# Mutating a nanobody against a DUF6508 domain-containing protein

The target is a DUF6508 domain-containing protein from Actinomycetes.

Target sequence: MPDATWLEAFEAADALTAEDRDFAWGGGQKTESGAIQMPYPAYSDRVRQLYRSLPGASIDWMKWMRGNPLLSDPSLLTAAPIADAARLATVYTRGERFNDGVFGHALQDGSIDAIVGRLRTWFESER

Starting nanobody, numbered sequentially along the chain: EVQLVESGGGLVQPGGSLTLSCAASGSVSSISIYAWYRQAPGKKRELVAGIYSSGSTYYMDSVKGRFTISRDNAKNSVYLQMNSLRAEDTAVYYCAAIEKLDIDTYKVYWGQGTLVTVSS

The predicted pose of the binder on its target:
């Protein structure tokens, strides 16, 4: 990926506020038509920008995540191969498409921050 | 493309029960949510119940405790068990499959509907 793409991810992560990390849920209430919409995560523009800027890995992400200690302890990324940061990012970005809120919860528990931190260390010191 | 076929509708007395079924076919691996909507004569379509791929569920208030949504991933099917039926539950019930294309973008596929009539 070009350097500008990595810098976009770092800039998006640095721009996040506490309010961005404390996302709300929309829906579950009547619309103008009276219909009730399914609950959905009301992610901010800054959260959506970060989501779109993270790297993807071409893997079977559901198989890779099973029993993987990085999901329960993302601090292990510090010493992990850089490819594992991209793989873990894929778990959360692809997972959001199947379970609303997965990405937002990963922001709240520090997992996305750990991914961005590992990518930044690699970008600045290891490539 | 996803196709949805509902079945199980019919005439039932108040207090009775029905089970609606929805069989999904086509590109079903990308579906994140199945839901049941209903439309009574002269009214707009409303969400009744939904179920995420995680198994988490949502119900409109008037059906909580009476209706149960479930899914069978092996059969690509979703069910709505309707108990303690009331006249106001009379409607055409539609199965919906919802694909999340992006963090903020959804596509909805609709079935043709199945009629439920609750009448004494």
């Amino acid at each position: 990926m070009p350097d500008a793409t990595w810098l976009e991810a770092f800039e998006a992560a640095d721009a996040l506020t506490a309010e961005d990390r404390d996302f709300a849920w929309g829906g579950g209430q009547k619309t103008e038509s009276g219909a009730i919409q399914m609950p959905y995560p009301a992610y901010s523009d800054r959260v959506r920008q970060l989501y779109r800027s993270l790297p993807g890995a071409s893997i079977d992400w559901m198989k890779w995540m099973r029993g993987n200690p990085l999901l329960s302890d993302p601090s292990l990324l510090t010493a992990a191969p850089i490819a594992d940061a991209a793989r873990l990012a894929t778990v959360y970005t692809r997972g959001e498409r199947f379970n609303d809120g997965v990405f937002g919860h990963a922001l709240q528990d520090g997992s996305i921050d750990a991914i961005v931190g590992r990518l930044r260390t690699w970008f600045e010191s290891e490539r | 493309e996803v196709q949805l076929v509902e079945s199980g509708g019919g005439l039932v007395q108040p207090g009775g029960s029905l089970t609606l079924s929805c069989a999904a076919s086509g590109s079903v691996s990308s579906i994140s949510i199945y839901a049941w909507y209903r439309q009574a004569p002269g009214k707009k379509r409303e969400l009744v119940a939904g179920i995420y791929s995680s198994g988490s569920t949502y119900y409109m208030d008037s059906v909580k405790g009476r209706f149960t949504i479930s899914r069978d991933n092996a059969k690509n099917s979703v069910y709505l068990q309707m108990n303690s039926l009331r006249a106001e539950d009379t409607a055409v019930y539609y199965c919906a499959a919802i694909e999340k294309l992006d963090i903020d973008t959804y596509k909805v596929y609709w079935g043709q509907g199945t009629l439920v009539t609750v009448s004494s």

All structures and binding changes described here come from computational modelling, and none has been measured.

## Variant 1: S32G

Binder Ser32, in CDR1, rests against target Phe98. Replacing it with glycine gives a large predicted gain, and the mutation is carried forward.

Gly32 only grazes target Arg97 and Phe98. Binder Ser53 loses its hydrogen bond to the target Phe98 backbone, while binder Tyr52 gains packing against target Asn99 and a hydrogen bond to Asp100. Removing the side chain may let the neighbouring CDR2 settle more favorably on this target loop.

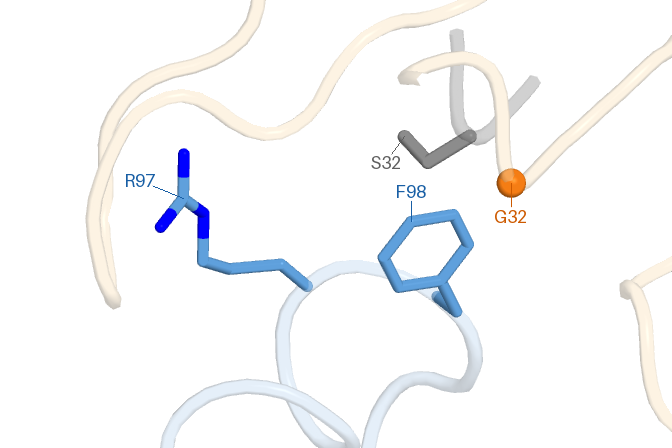
S32G beside target Arg97 and Phe98, with the old side chain in gray, the new residue in orange and target residues in blue. Dashes in these pictures mark polar contacts in a single prediction; only those that persist from model to model count as bonds in the text.

## Variant 2: S53G + S54L + L101I

In CDR2, Ser53 and Ser54 hydrogen-bond to target Asn99, while Leu101 in CDR3 brushes target Arg97. The combination is predicted to be damaging and is set aside.

Gly53 makes a backbone hydrogen bond with target Phe98, Leu54 lies against Asn99, and Ile101 remains peripheral. Binder Tyr52 loses its hydrogen bond to target Asp100. This variant cannot show which mutation is responsible.

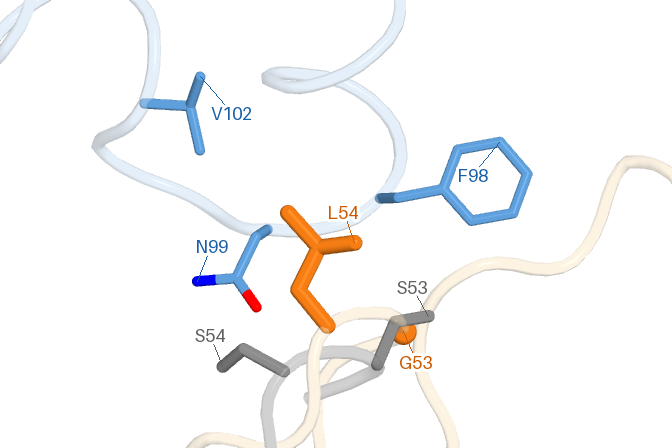
S53G and S54L with target Phe98, Asn99 and Val102.

## Variant 3: S54L

Here Ser54, which bonds to target Asn99 through its backbone and its hydroxyl, changes alone. The result is a predicted loss, so serine stays.

Leu54 packs against target Asn99 without those hydrogen bonds. With Ser53 next door, nonpolar contact seems a poor exchange for polar pairing.

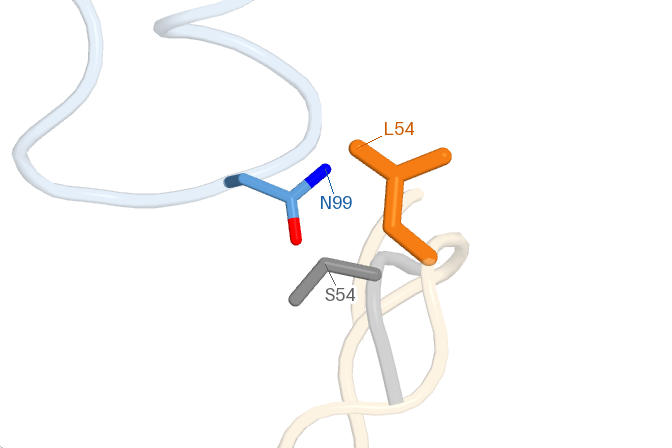
S54L beside target Asn99.

## Variant 4: Y34F

Tyr34 in CDR1 has no persistent contact with the target. Removing its hydroxyl is predicted to be tolerated, with essentially no change, and the mutation is not kept.

Phe34 makes no lasting contact either, which suggests that the hydroxyl matters little to this interface.

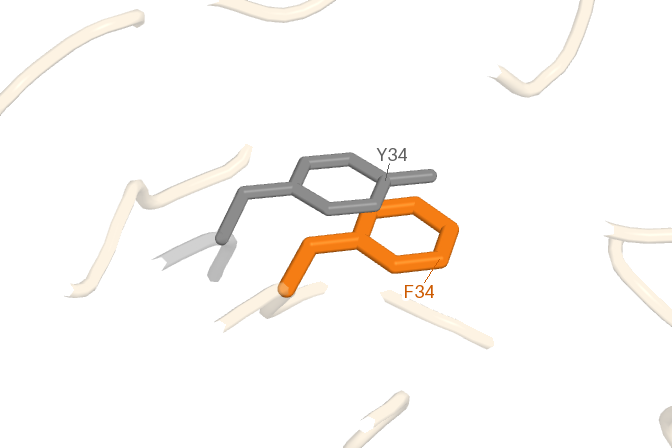
Y34F, with no target residue near enough to be drawn.

## Variant 5: G32S + I33S + L101E

In CDR1, Gly32 lightly touches target Arg97 and Phe98, and Ile33 sits against target Met38. Leu101 in CDR3 skims target Arg97. Changing all three brings a predicted loss, and the best design so far still carries only S32G.

Ser32 again meets target Phe98, Ser33 hydrogen-bonds to target Tyr40, and Glu101 forms no salt bridge with nearby Arg97. Binder Tyr52 gives up the contacts it gained in variant 1. Undoing S32G is a plausible cause, although the other mutations may contribute.

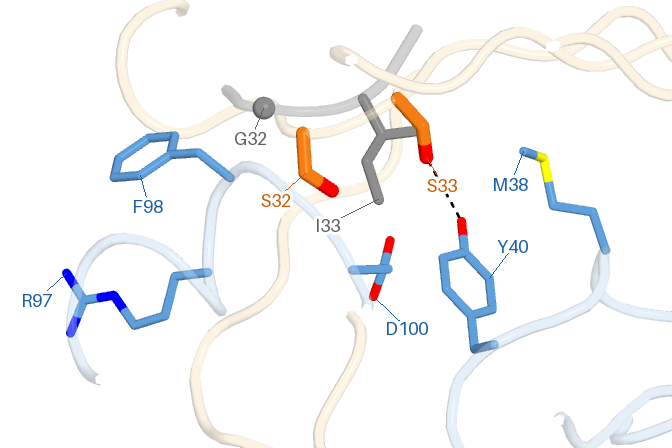
G32S and I33S with target Met38, Tyr40, Arg97, Phe98 and Asp100.

## Variant 6: S53G + S54L + I98F

Ser53 and Ser54, the CDR2 partners of target Asn99, now change along with Ile98 in CDR3, which just reaches target Met38. This set is predicted to be advantageous, and all three mutations join S32G.

Gly53 makes backbone hydrogen bonds to target Phe98 and Asn99. Leu54 packs against the same residues and keeps its backbone bond to Asn99. The binder's new Phe98 has no stable target contact.

Glycine may give CDR2 the flexibility to seat leucine. Yet the same pair appears in variant 2, so the difference presumably involves adding I98F or omitting L101I. Direct contacts at those positions do not explain it.

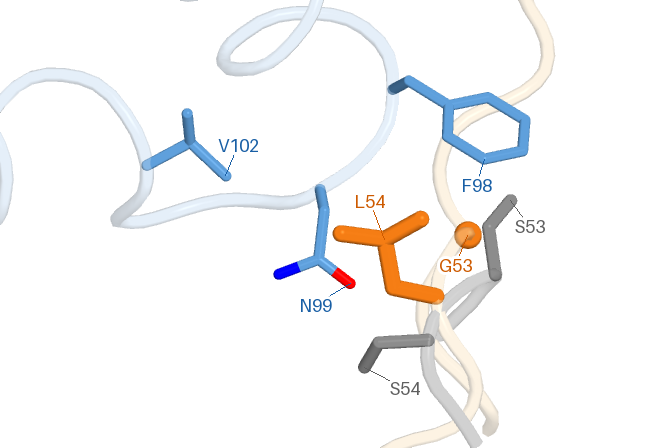
S53G and S54L with target Phe98, Asn99 and Val102.

## Variant 7: L54D

Leu54 in CDR2 now covers target Phe98 and Asn99. Aspartate here is predicted to be strongly damaging, and leucine is retained.

Asp54 keeps the contacts with target Asn99 but no longer packs against target Phe98. A short, charged side chain probably suits that aromatic surface poorly and is costly to take out of water.

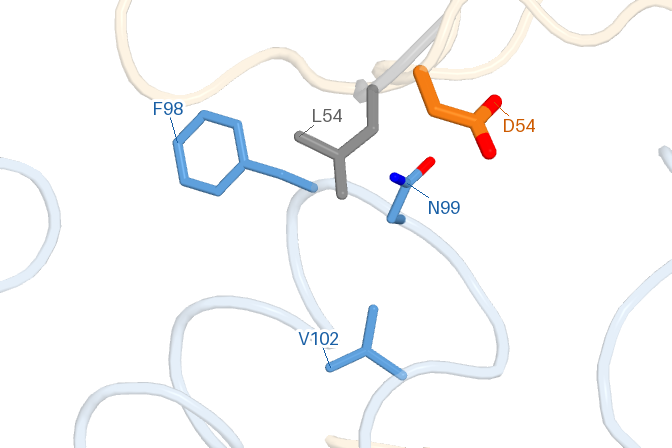
L54D with target Phe98, Asn99 and Val102.

## Variant 8: Y106R

Tyr106 in CDR3 lies against target Asp100 and hydrogen-bonds to it. Substituting arginine causes a large predicted loss, and the variant is dropped.

Arg106 forms a salt bridge with target Asp100, but the ring's packing disappears, and binder Leu54 comes away from target Phe98. The charge pair apparently cannot repay the lost fit, perhaps because binder Lys100 already pairs with that aspartate.

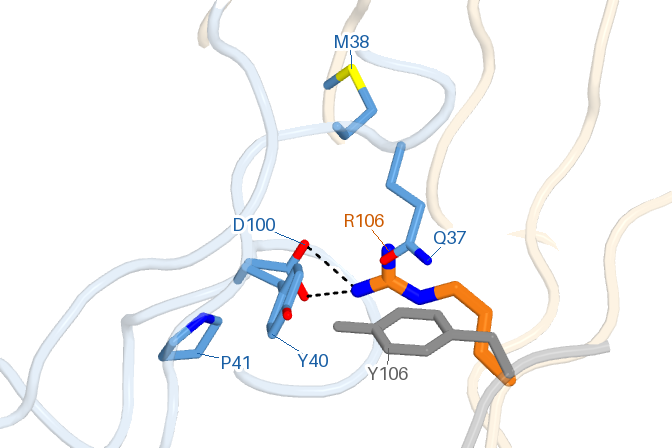
Y106R with target Gln37, Met38, Tyr40, Pro41 and Asp100.

## Variant 9: Y52R + L101I + I103T

Tyr52 in CDR2 contacts target Met38 and Asp100 and hydrogen-bonds to the Pro39 backbone. In CDR3, Leu101 grazes target Arg97, and Ile103 nestles against target Tyr43, Arg48 and Tyr51. Together the mutations are predicted to be severely damaging, and none is kept.

The nanobody cannot be placed reliably on the target, so its new contacts are unknown. Replacing the well-packed Tyr52 and Ile103 with more polar residues is a likely cause, but their effects cannot be separated.

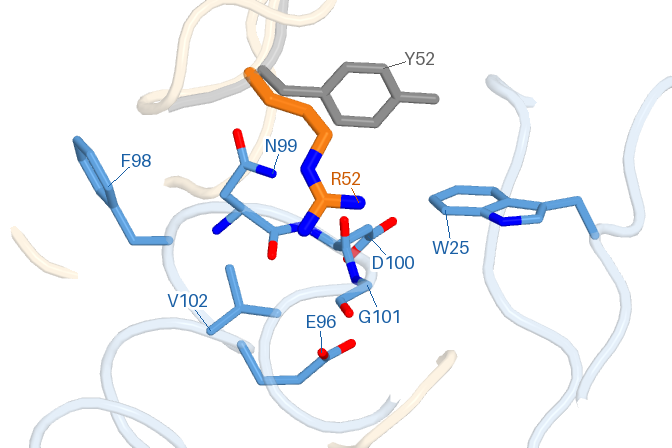
Y52R, with the variant laid onto the earlier design's pose, near target Trp25, Glu96, Phe98, Asn99 and Asp100.

## Variant 10: G50F

Gly50 in CDR2 makes only faint contact with target Met38. A large predicted loss follows its change to phenylalanine, so glycine remains.

Phe50 packs against target Met38 and Pro39, while binder Tyr52 loses its own hold on those residues. Binder Gly53 also loses its bond to target Asn99. The added ring appears to compete with Tyr52 for space.

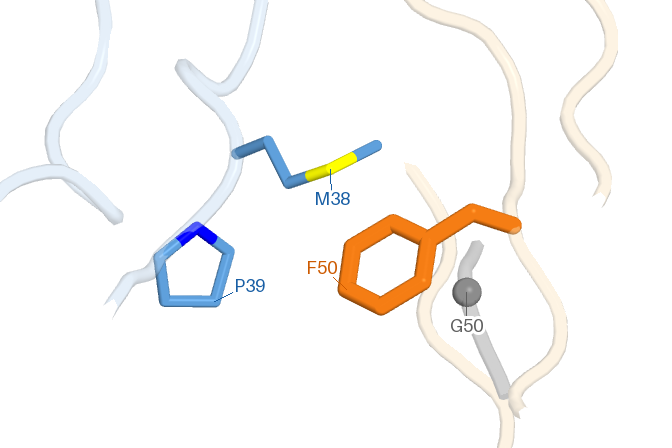
G50F beside target Met38 and Pro39.

## Variant 11: Y52F

This mutation removes the hydroxyl that links binder Tyr52 to the target Pro39 backbone, leaving the ring that meets Met38 and Asp100. It is predicted to be highly damaging and is not adopted.

No dependable binding arrangement emerges, so new contacts cannot be assigned. Since only the hydroxyl changes, its hydrogen bond may help to fix the nanobody in place.

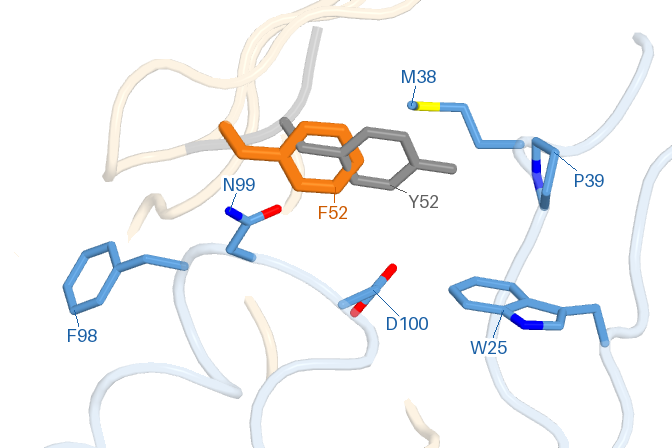
Y52F with target Trp25, Met38, Pro39, Phe98, Asn99 and Asp100.

## Variant 12: I103M

Ile103 in CDR3 fits against target Tyr43 and the helical residues Arg48 and Tyr51. Methionine gives a predicted loss, leaving the best design so far unchanged.

Met103 keeps those partners and also reaches target Val47, Glu96 and Phe103, but binder Asp104 loses its salt bridge to target Arg52. That loss, with the cost of ordering a flexible side chain, may outweigh the wider contact.

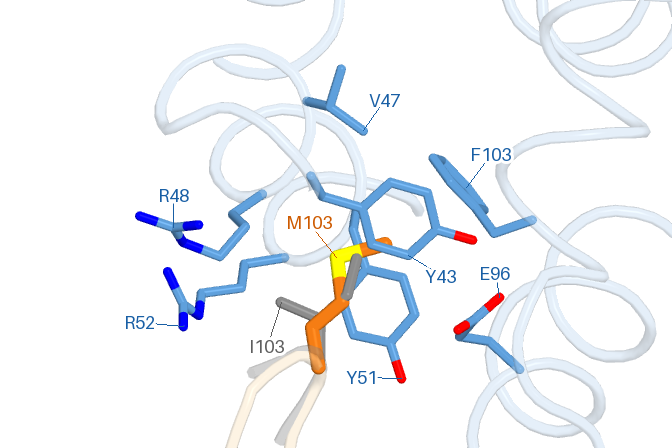
I103M among target Tyr43, Val47, Arg48, Tyr51, Arg52, Glu96 and Phe103.

## Variant 13: I33S

Ile33 in CDR1 leans on target Met38. Changing it alone to serine is predicted to be advantageous, and this becomes the best design so far.

Binder Ser33 still touches target Met38. Binder Phe98 now packs against that methionine too, while binder Tyr58 ceases to. The smaller residue may make room for the phenylalanine ring. In variant 5, any benefit could have been masked by the accompanying mutations, or absent because that ring was missing.

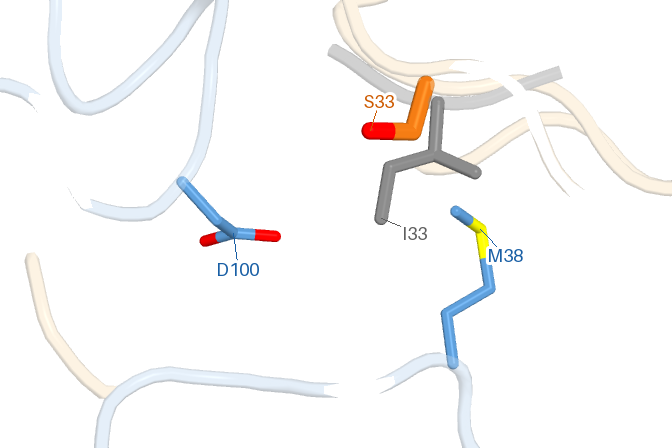
I33S with target Met38 and Asp100.

## Variant 14: Y52F

With I33S in place, binder Tyr52 still contacts target Met38 and Asp100 and bonds to the Pro39 backbone. Phenylalanine in this setting is predicted to be damaging, and tyrosine stays.

Phe52 packs against target Met38, Pro39 and Asp100 but cannot form the hydrogen bond, and binder Ser33 loses contact with Met38. The penalty is milder than in variant 11, yet both results suggest that the hydroxyl matters.

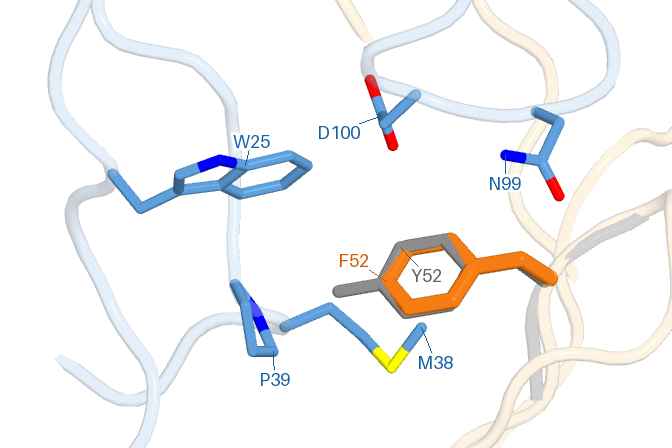
Y52F with target Trp25, Met38, Pro39, Asn99 and Asp100.

## Variant 15: S56G

Ser56 in CDR2 lies at the edge of contact with target Asn99. Glycine is predicted to be tolerated, with no clear difference, and is not carried forward.

Gly56 has no consistent target contact, so the serine's glancing touch probably contributes little.

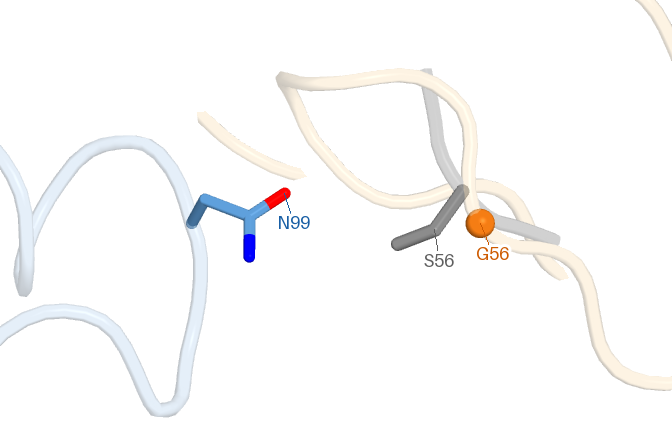
S56G near target Asn99.

## Variant 16: L54S

Binder Leu54, which lies across target Phe98 and Asn99, returns to the original serine. The predicted loss is large, and leucine is kept.

Ser54 touches and hydrogen-bonds to target Asn99 but no longer packs against target Phe98, and binder Gly53 loses its bond to Asn99. Serine is preferred in variant 3, so leucine's value seems to depend on surroundings that let it reach the target's aromatic ring.

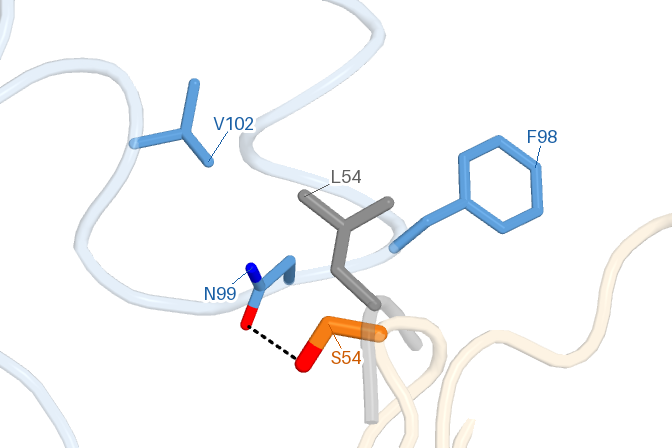
L54S with target Phe98, Asn99 and Val102.

## The final design: S32G + I33S + S53G + S54L + I98F

The best design overall is variant 13, which has a confidently modelled interface and a large predicted gain over the starting nanobody.

Final sequence: EVQLVESGGGLVQPGGSLTLSCAASGSVSSIGSYAWYRQAPGKKRELVAGIYGLGSTYYMDSVKGRFTISRDNAKNSVYLQMNSLRAEDTAVYYCAAFEKLDIDTYKVYWGQGTLVTVSS

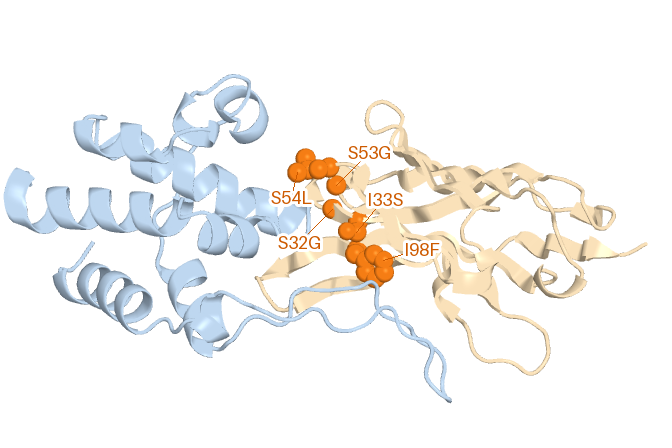
The final complex, with the target in pale blue, the binder in pale orange and side chains that differ from the start as orange spheres.

## What this target wants from a binder

The predictions favor close packing around target Met38, supplied by binder Ser33, Ala35, Leu47, Tyr52 and Phe98. Binder position 52 does best as tyrosine, whose hydroxyl bonds to the target Pro39 backbone. Nearby, binder Tyr58 and Tyr37 bond to the backbones of target Gly28 and Ile36, and binder Glu46 pairs with target Lys30, although no variant tests these contacts.

Along target Phe98 to Asp100, the favored binder has glycine at 32 and 53, a nonpolar leucine at 54 and tyrosine at 106. The Gly53 and Leu54 pair gives a predicted gain only in the combination that includes I98F. At the target helices, the branched Ile103 provides packing amid salt bridges whose residues are never mutated here: binder Lys100 with target Glu96 and Asp100, Asp102 with target Arg52, and Asp104 with target Arg48 and Arg52.

The predictions disfavor a bulky ring at binder position 50, loss of the hydroxyl at 52, a short polar residue at 54 once leucine is seated, methionine at 103 and arginine at 106. Positions 34 and 56 accept the small changes tried. Added contact tends not to pay when it displaces an existing interaction, whereas a smaller side chain at 32 or 33 is favored, probably because it lets its neighbours fit.